The target is HPr, a small bacterial phosphocarrier protein. The site is a mostly helical face, together with neighbouring strands and loops, and the binder is a 121-residue nanobody.

Target sequence: MRRCEVVIRKAVGLHARPAADFVRKAERFKSKVRLAKDGVWVNGKSILSILTLAAENGSVVVLEVKGEDEKEAFEALKAKLEDDT

Starting nanobody: QWQLVESGGGLVQAGGSLRLSCTASGRGSILLADGWYRQTAGNEREWVAFILRNPKLEYADSVKGRFTISRDNAKNTVYLQMNSLKPEDTAVYYCARAALNPRTNDEEDYWGQGTPVTVSS

Predicted starting complex, target first:
Amino acid sequence: MRRCEVVIRKAVGLHARPAADFVRKAERFKSKVRLAKDGVWVNGKSILSILTLAAENGSVVVLEVKGEDEKEAFEALKAKLEDDT
Amino acid sequence: QWQLVESGGGLVQAGGSLRLSCTASGRGSILLADGWYRQTAGNEREWVAFILRNPKLEYADSVKGRFTISRDNAKNTVYLQMNSLKPEDTAVYYCARAALNPRTNDEEDYWGQGTPVTVSS
């Protein structure tokens, strides 16, 4: 299992389009993906779930990845969250 | 914890309108968001429209200006008004609800069974 904190630098935060892009990438991996903000965990493969975090620019989000491909998945998804677009 | 039932799907000609409904029943969960997805045969589900608690609205680009999501809290019902329908809107439409499980404090997604919509040219 791999876990880290990421500061969201996307100007619009994790709204529907960035959330959809994240989910599209996460769905390529077999690992379980979870995101958290303020102690609430959501499914990282669900756009609707990610939107409930209400993560804006500057929010700290926890990324958790667990599974057989967790190393590759974690690196790719961390980069996607850190991307400022 | 939430049971969702879609209705209002059917066959309609291009340019027509349909109103989908999603009625929720359930117990003791904190509601976070509701939304609609759709799925065509052989493809993954795609998001259509979401309504968040505040109430922030989100629409997919392909439906913006044609579809309107709304919620009637007294009836525990979420609506999708679909206007100016096109054949490419043909799909099974699913409603979804995100809510906190009060026992685990984790977010859970709840899904309806789907309601088919066919738009003929």

Numbering runs sequentially along each chain, not by an antibody scheme. The target's helices present A16, R17, I47, L48, S49, L51 and T52, its strands R34 and V40 to N43, and its loops H15 and S46.

All structures and binding effects here are computed, not measured. Each step makes one nanobody mutation in the parent sequence, the best design so far.

## Step 1: R97Y

What verdict would you give R97Y for binding the target?

Result: Very unfavourable; predicted binding falls sharply. R97 in CDR3 only grazes target L48, yet the variant has no reliable bound pose. That contact explains little, though a rigid ring may fit poorly here.

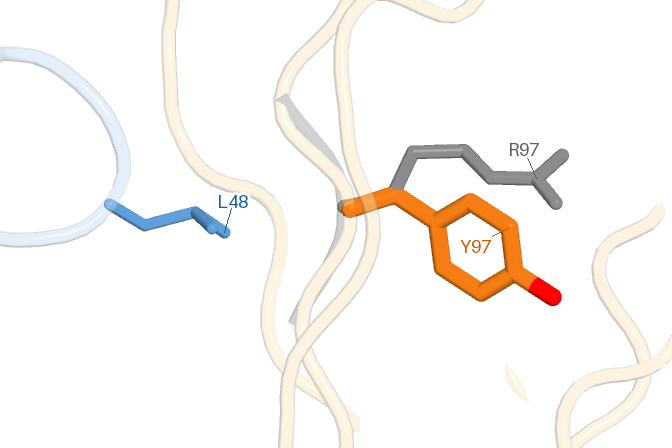
R97Y overlaid on the parent's pose near target L48, with the old side chain gray, the new one orange and the target blue. Dashes in these pictures mark polar contacts in a single prediction; some don't hold up in repeat predictions, and the text doesn't count them.

## Step 2: L52M

Could you tell me whether L52M makes this a weaker binder?

Result: Yes, it is predicted to be far weaker. L52 in CDR2 rests against target L51, while the variant cannot be placed confidently. Methionine is also hydrophobic, so leucine's branched shape may matter.

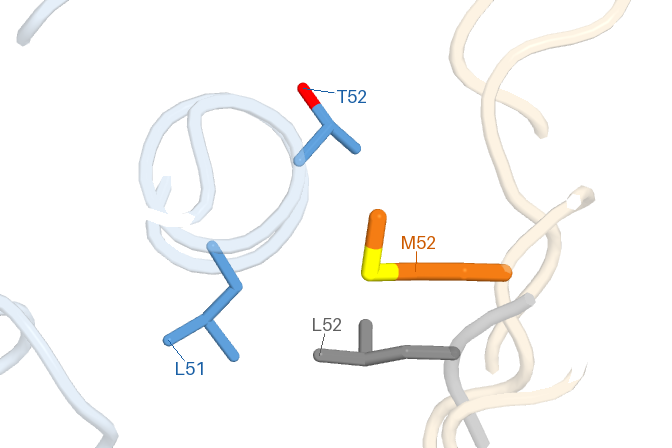
L52M beside target L51 and T52.

## Step 3: F50L

Judge the F50L variant: does binding drop?

Result: Yes, modelled binding drops steeply. F50 in CDR2 covers target I47, L48 and L51. Leucine yields no dependable pose, perhaps because it cannot span this hydrophobic patch.

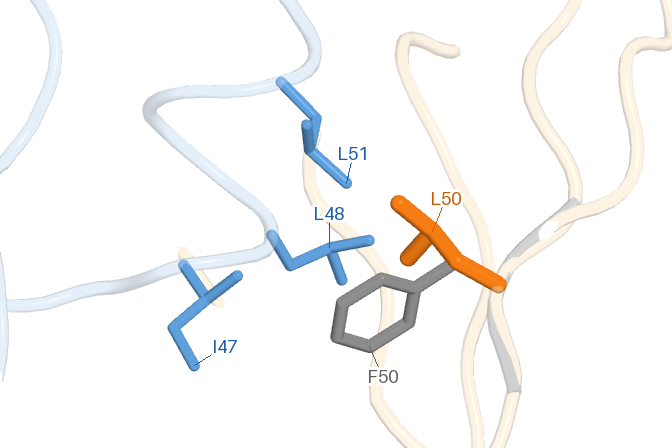
F50L overlaid on the parent's pose, with target I47, L48 and L51.

## Step 4: E58D

Does E58D do anything to binding at all?

Result: Yes, it greatly weakens predicted binding. E58 in CDR2 lies against target A16, and with aspartate the pose becomes uncertain. The charge is unchanged, suggesting that reach matters.

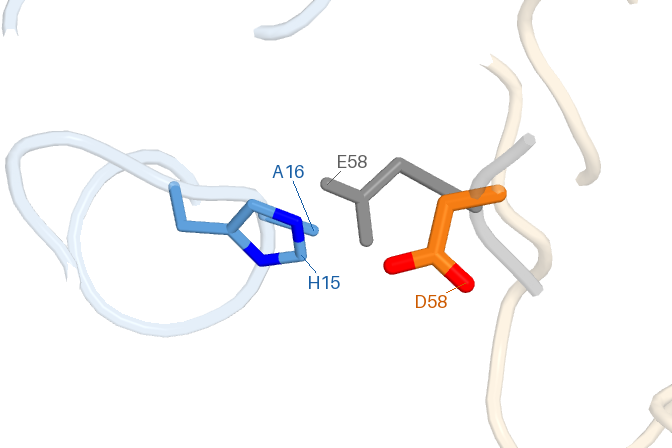
E58D beside target H15 and A16.

## Step 5: L52H

What is your verdict on L52H?

Result: Unfavourable; computed binding goes down. Leucine's packing against target L51 gives way to an unreliable pose. A polar ring is probably a poor partner for that target leucine.

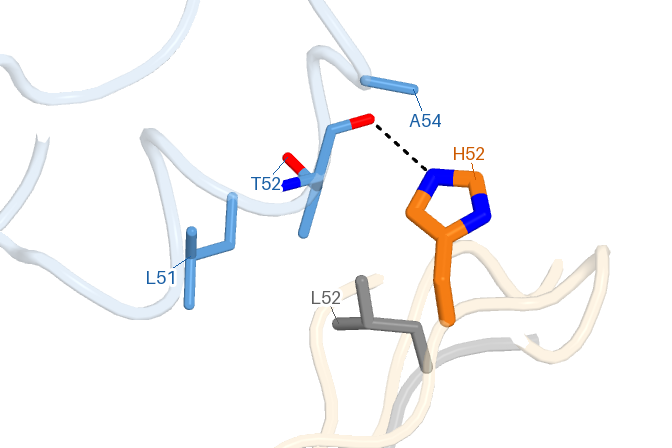
L52H with target L51, T52 and A54.

## Step 6: F50H

Might F50H make the nanobody a weaker binder?

Result: Yes, a much weaker one in the prediction. No convincing complex emerges. Histidine keeps a ring but is smaller and more polar than phenylalanine, which likely suits target I47, L48 and L51 badly.

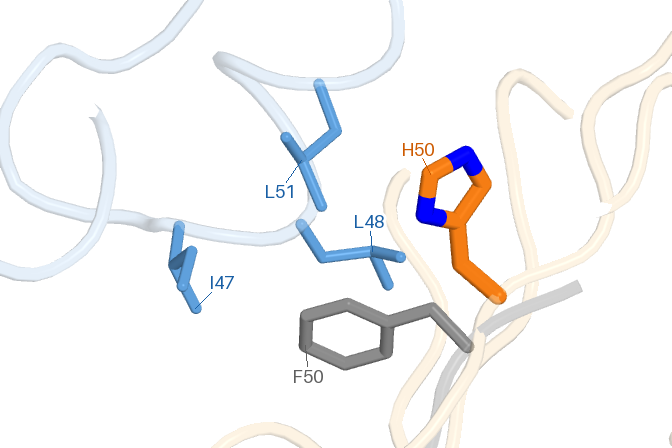
F50H with target I47, L48 and L51.

## Step 7: E58S

Judge E58S: does binding to the target fall?

Result: Yes, it is expected to fall heavily. The variant has no trustworthy pose. Serine lacks glutamate's charge and may be too short to reach target A16.

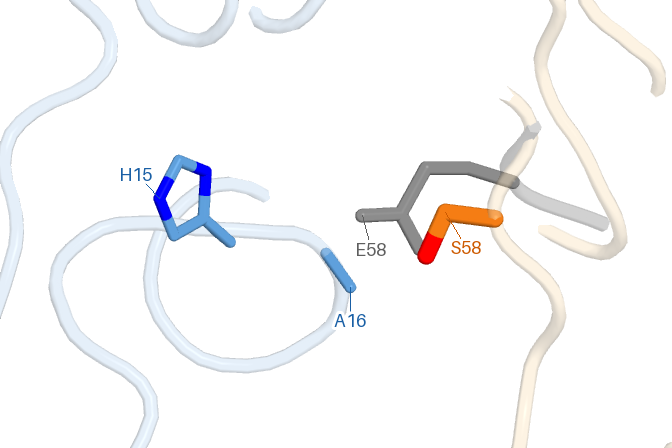
E58S near target H15 and A16.

## Step 8: D109K

Does D109K affect binding at all?

Result: Yes, it severely weakens modelled binding. D109 in CDR3 hydrogen-bonds to target S46 and S49, whereas lysine leaves the pose in doubt. Its long, positive side chain cannot accept hydrogen bonds, a plausible cause.

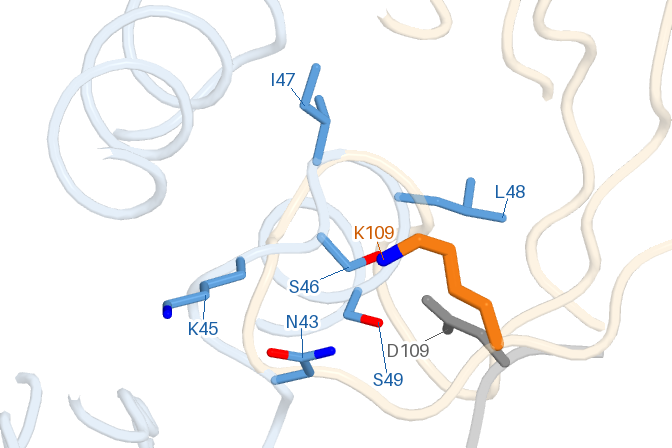
D109K overlaid on the parent's pose, near target N43, K45, S46 and S49.

## Step 9: E58Q

What verdict does E58Q deserve?

Result: Strongly unfavourable; predicted binding goes far down. Glutamine matches glutamate's length, yet gives no reliable pose. Taken with E58D and E58S, this suggests that both length and charge count, although contact with target A16 does not explain a need for charge.

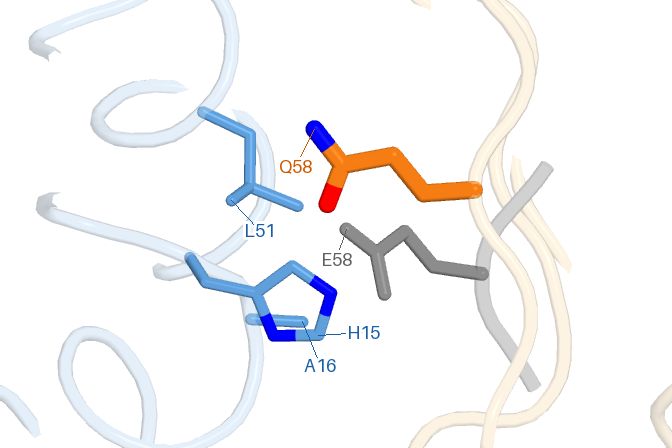
E58Q with target H15, A16 and L51.

## Step 10: R97I

Would you say R97I makes a weaker binder?

Result: Not weaker, just about equivalent in the prediction, so the parent sequence stays. Isoleucine brushes target L48 as arginine does, and binder N105 gains a backbone hydrogen bond with target W41. Position 97 apparently needs no positive charge, which points to shape as tyrosine's problem.

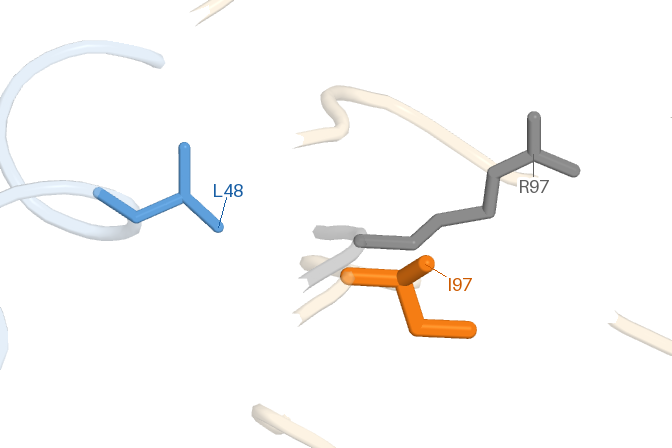
R97I near target L48.

## Step 11: L31P

Judge the L31P variant: does binding drop?

Result: No, predicted binding climbs, and L31P enters the parent sequence. Neither residue at this CDR1 position keeps contact with the target, but binder E107 gains packing and a hydrogen bond with target T52. Proline restricts the backbone and may help indirectly by shaping the loops.

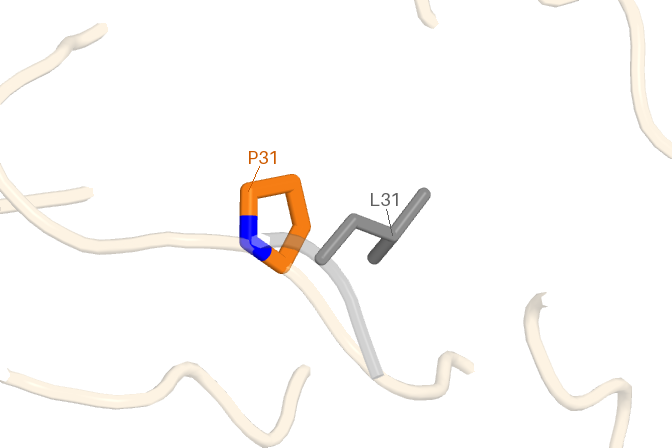
L31P, with no target residue close enough to draw.

## Step 12: D106E

Does D106E do anything to binding?

Result: Yes, it strengthens computed binding and is carried forward. This CDR3 position forms a salt bridge with target R34 both before and after. The contacts do not explain the gain, though the longer side chain may reach the arginine more comfortably.

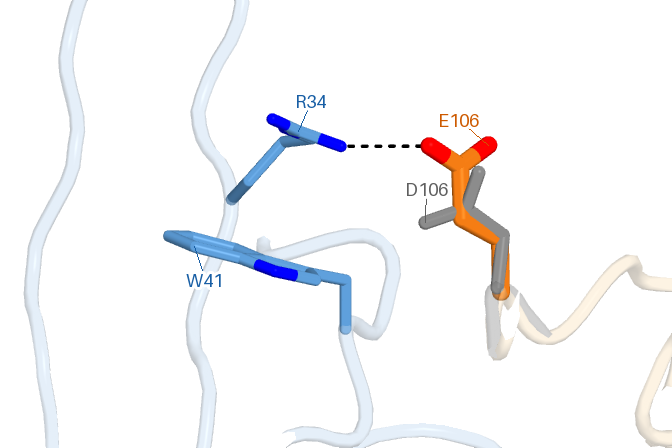
D106E with target R34 and W41.

## Step 13: E107V

What verdict would you give E107V?

Result: Highly favourable; predicted binding rises greatly, and the mutation joins the parent sequence. Both residues, in CDR3, pair with the backbone of target W41 and touch target V42. Valine gives up glutamate's packing and hydrogen bond with target T52 and sits against target S49. Its hydrophobic, strand-favouring character may support the backbone pairing while avoiding a partly buried charge.

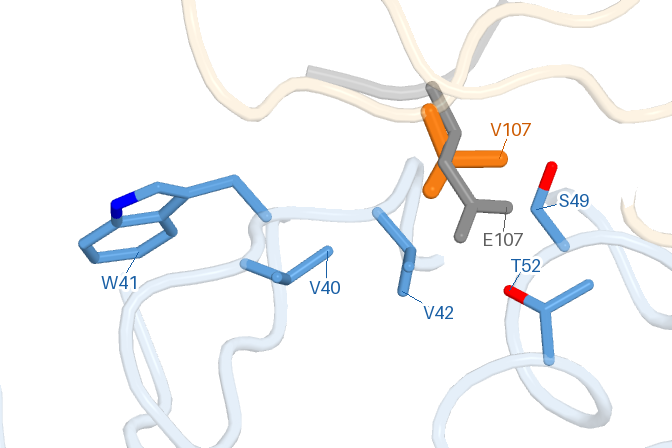
E107V among target V40, W41, V42, S49 and T52.

## Step 14: A33K

Can you tell me if A33K weakens the binder?

Result: Yes, it is modelled as far weaker. A33 in CDR1 contacts target L48, and lysine keeps that contact while adding target T52. Placing a long, charged side chain by the leucine probably costs more than the added packing returns.

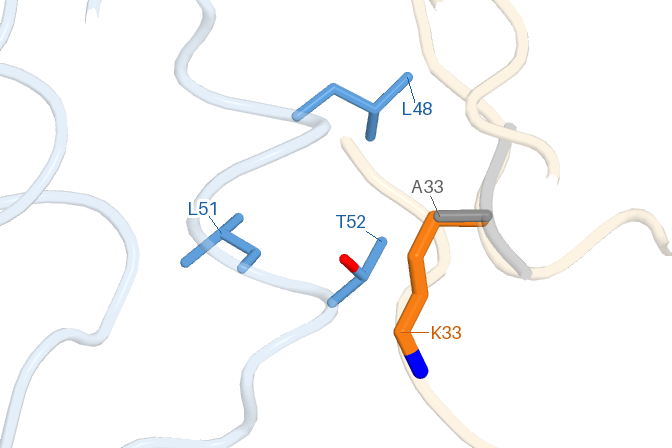
A33K with target L48, L51 and T52.

## Step 15: A98Y

Judge A98Y: does binding decline?

Result: Yes, predicted binding declines sharply. In CDR3, alanine touches target L48, while tyrosine also reaches target S49 and T52. Binder Y37 and W47 gain packing with target L48, and binder L100 with target V40. However, target L48 loses its contact with binder A33 and its backbone hydrogen bond with binder Y37, and binder F50 loses target I47. The ring seems to push the interface out of register.

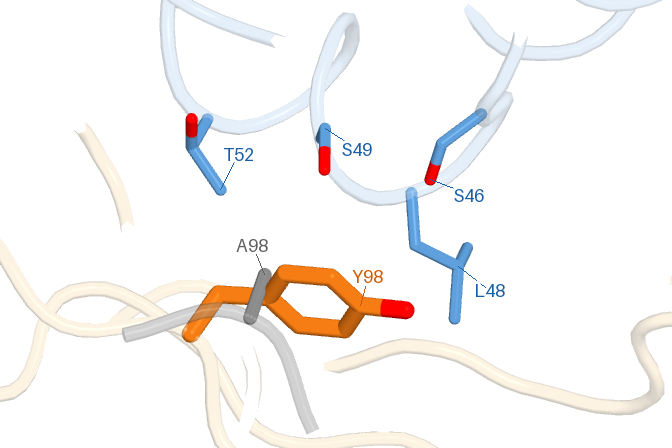
A98Y with target S46, L48, S49 and T52.

## Step 16: A96F

Does A96F change binding at all?

Result: Yes, it greatly weakens expected binding. At the base of CDR3, alanine scarcely reaches target L48, whereas phenylalanine presses against it, and binder D109 gains a hydrogen bond to target N43. Binder Y37 loses its hydrogen bond to target L48, binder A98 its packing there, and binder D61 its salt bridge with target R17. Crowding is again a likely cause.

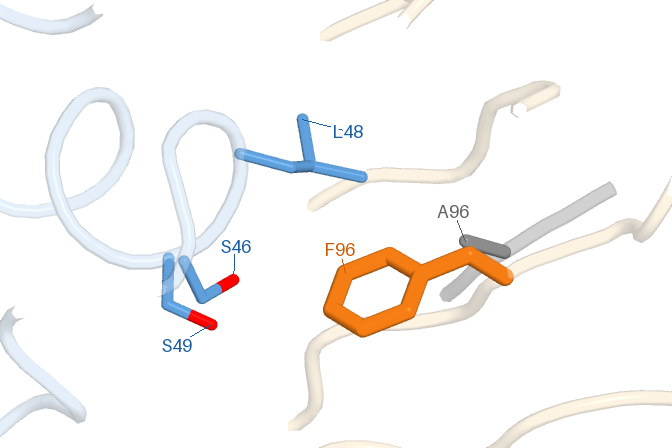
A96F with target S46, L48 and S49.

## Step 17: D109Q

What is your verdict on D109Q?

Result: Neutral; predicted binding is about flat, and D109 stays. Glutamine keeps the hydrogen bonds to target S46 and S49. Set beside D109K, this suggests that accepting hydrogen bonds matters more than negative charge.

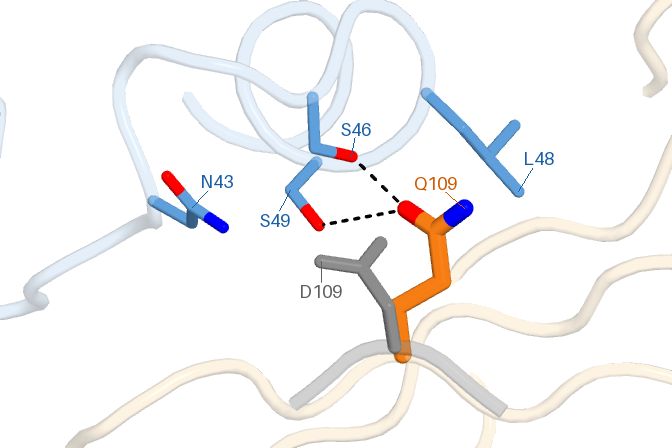
D109Q with target N43, S46, L48 and S49.

## Step 18: N105F

Might N105F make this a weaker binder?

Result: Not weaker, just roughly equivalent as modelled, so N105 stays. This CDR3 residue bonds to target W41 backbone to backbone in both versions, which may be why the side chain can change.

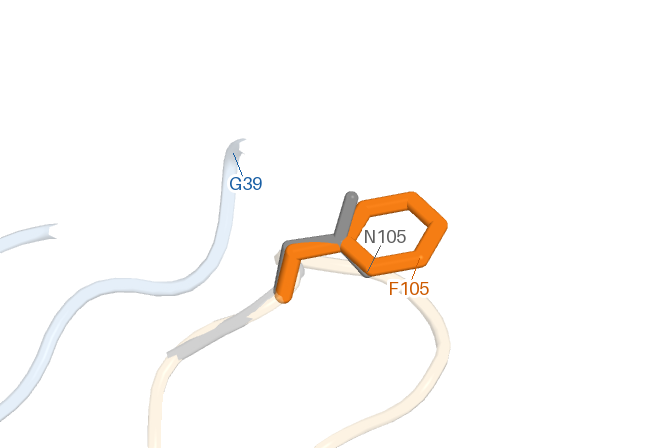
N105F near target G39.

## The best design and what the target wants

The best design carries L31P, D106E and E107V. It is predicted to bind far better than the start, with a confidently modelled interface.

Final sequence: QWQLVESGGGLVQAGGSLRLSCTASGRGSIPLADGWYRQTAGNEREWVAFILRNPKLEYADSVKGRFTISRDNAKNTVYLQMNSLKPEDTAVYYCARAALNPRTNEVEDYWGQGTPVTVSS

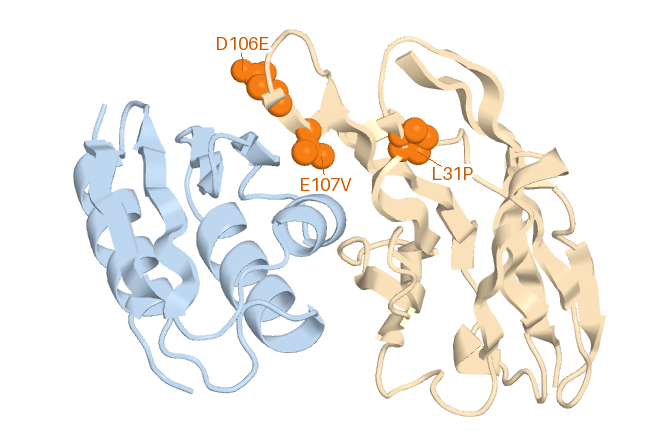
The final complex, with the target pale blue, the binder pale orange and the L31P, D106E and E107V side chains as orange spheres.

The predictions favour a hydrophobic centre, with binder F50 and L52 over target I47, L48 and L51, and small alanines at binder positions 33, 96 and 98 around target L48. Framework residues Y37, W47 and D61 add a hydrogen bond, packing and a salt bridge, although no step varies them.

Around that centre, the favoured binder has proline at 31, glutamate at 58, glutamate at 106 facing target R34, valine at 107 along the target strand, and a hydrogen-bond acceptor at 109 for target S46 and S49. Binder positions 97 and 105 allow some change.

In the nanobody, the predictions argue against bulk at 33, 96 or 98, tyrosine at 97, lysine at 109, and even the conservative replacements tried at 50, 52 and 58.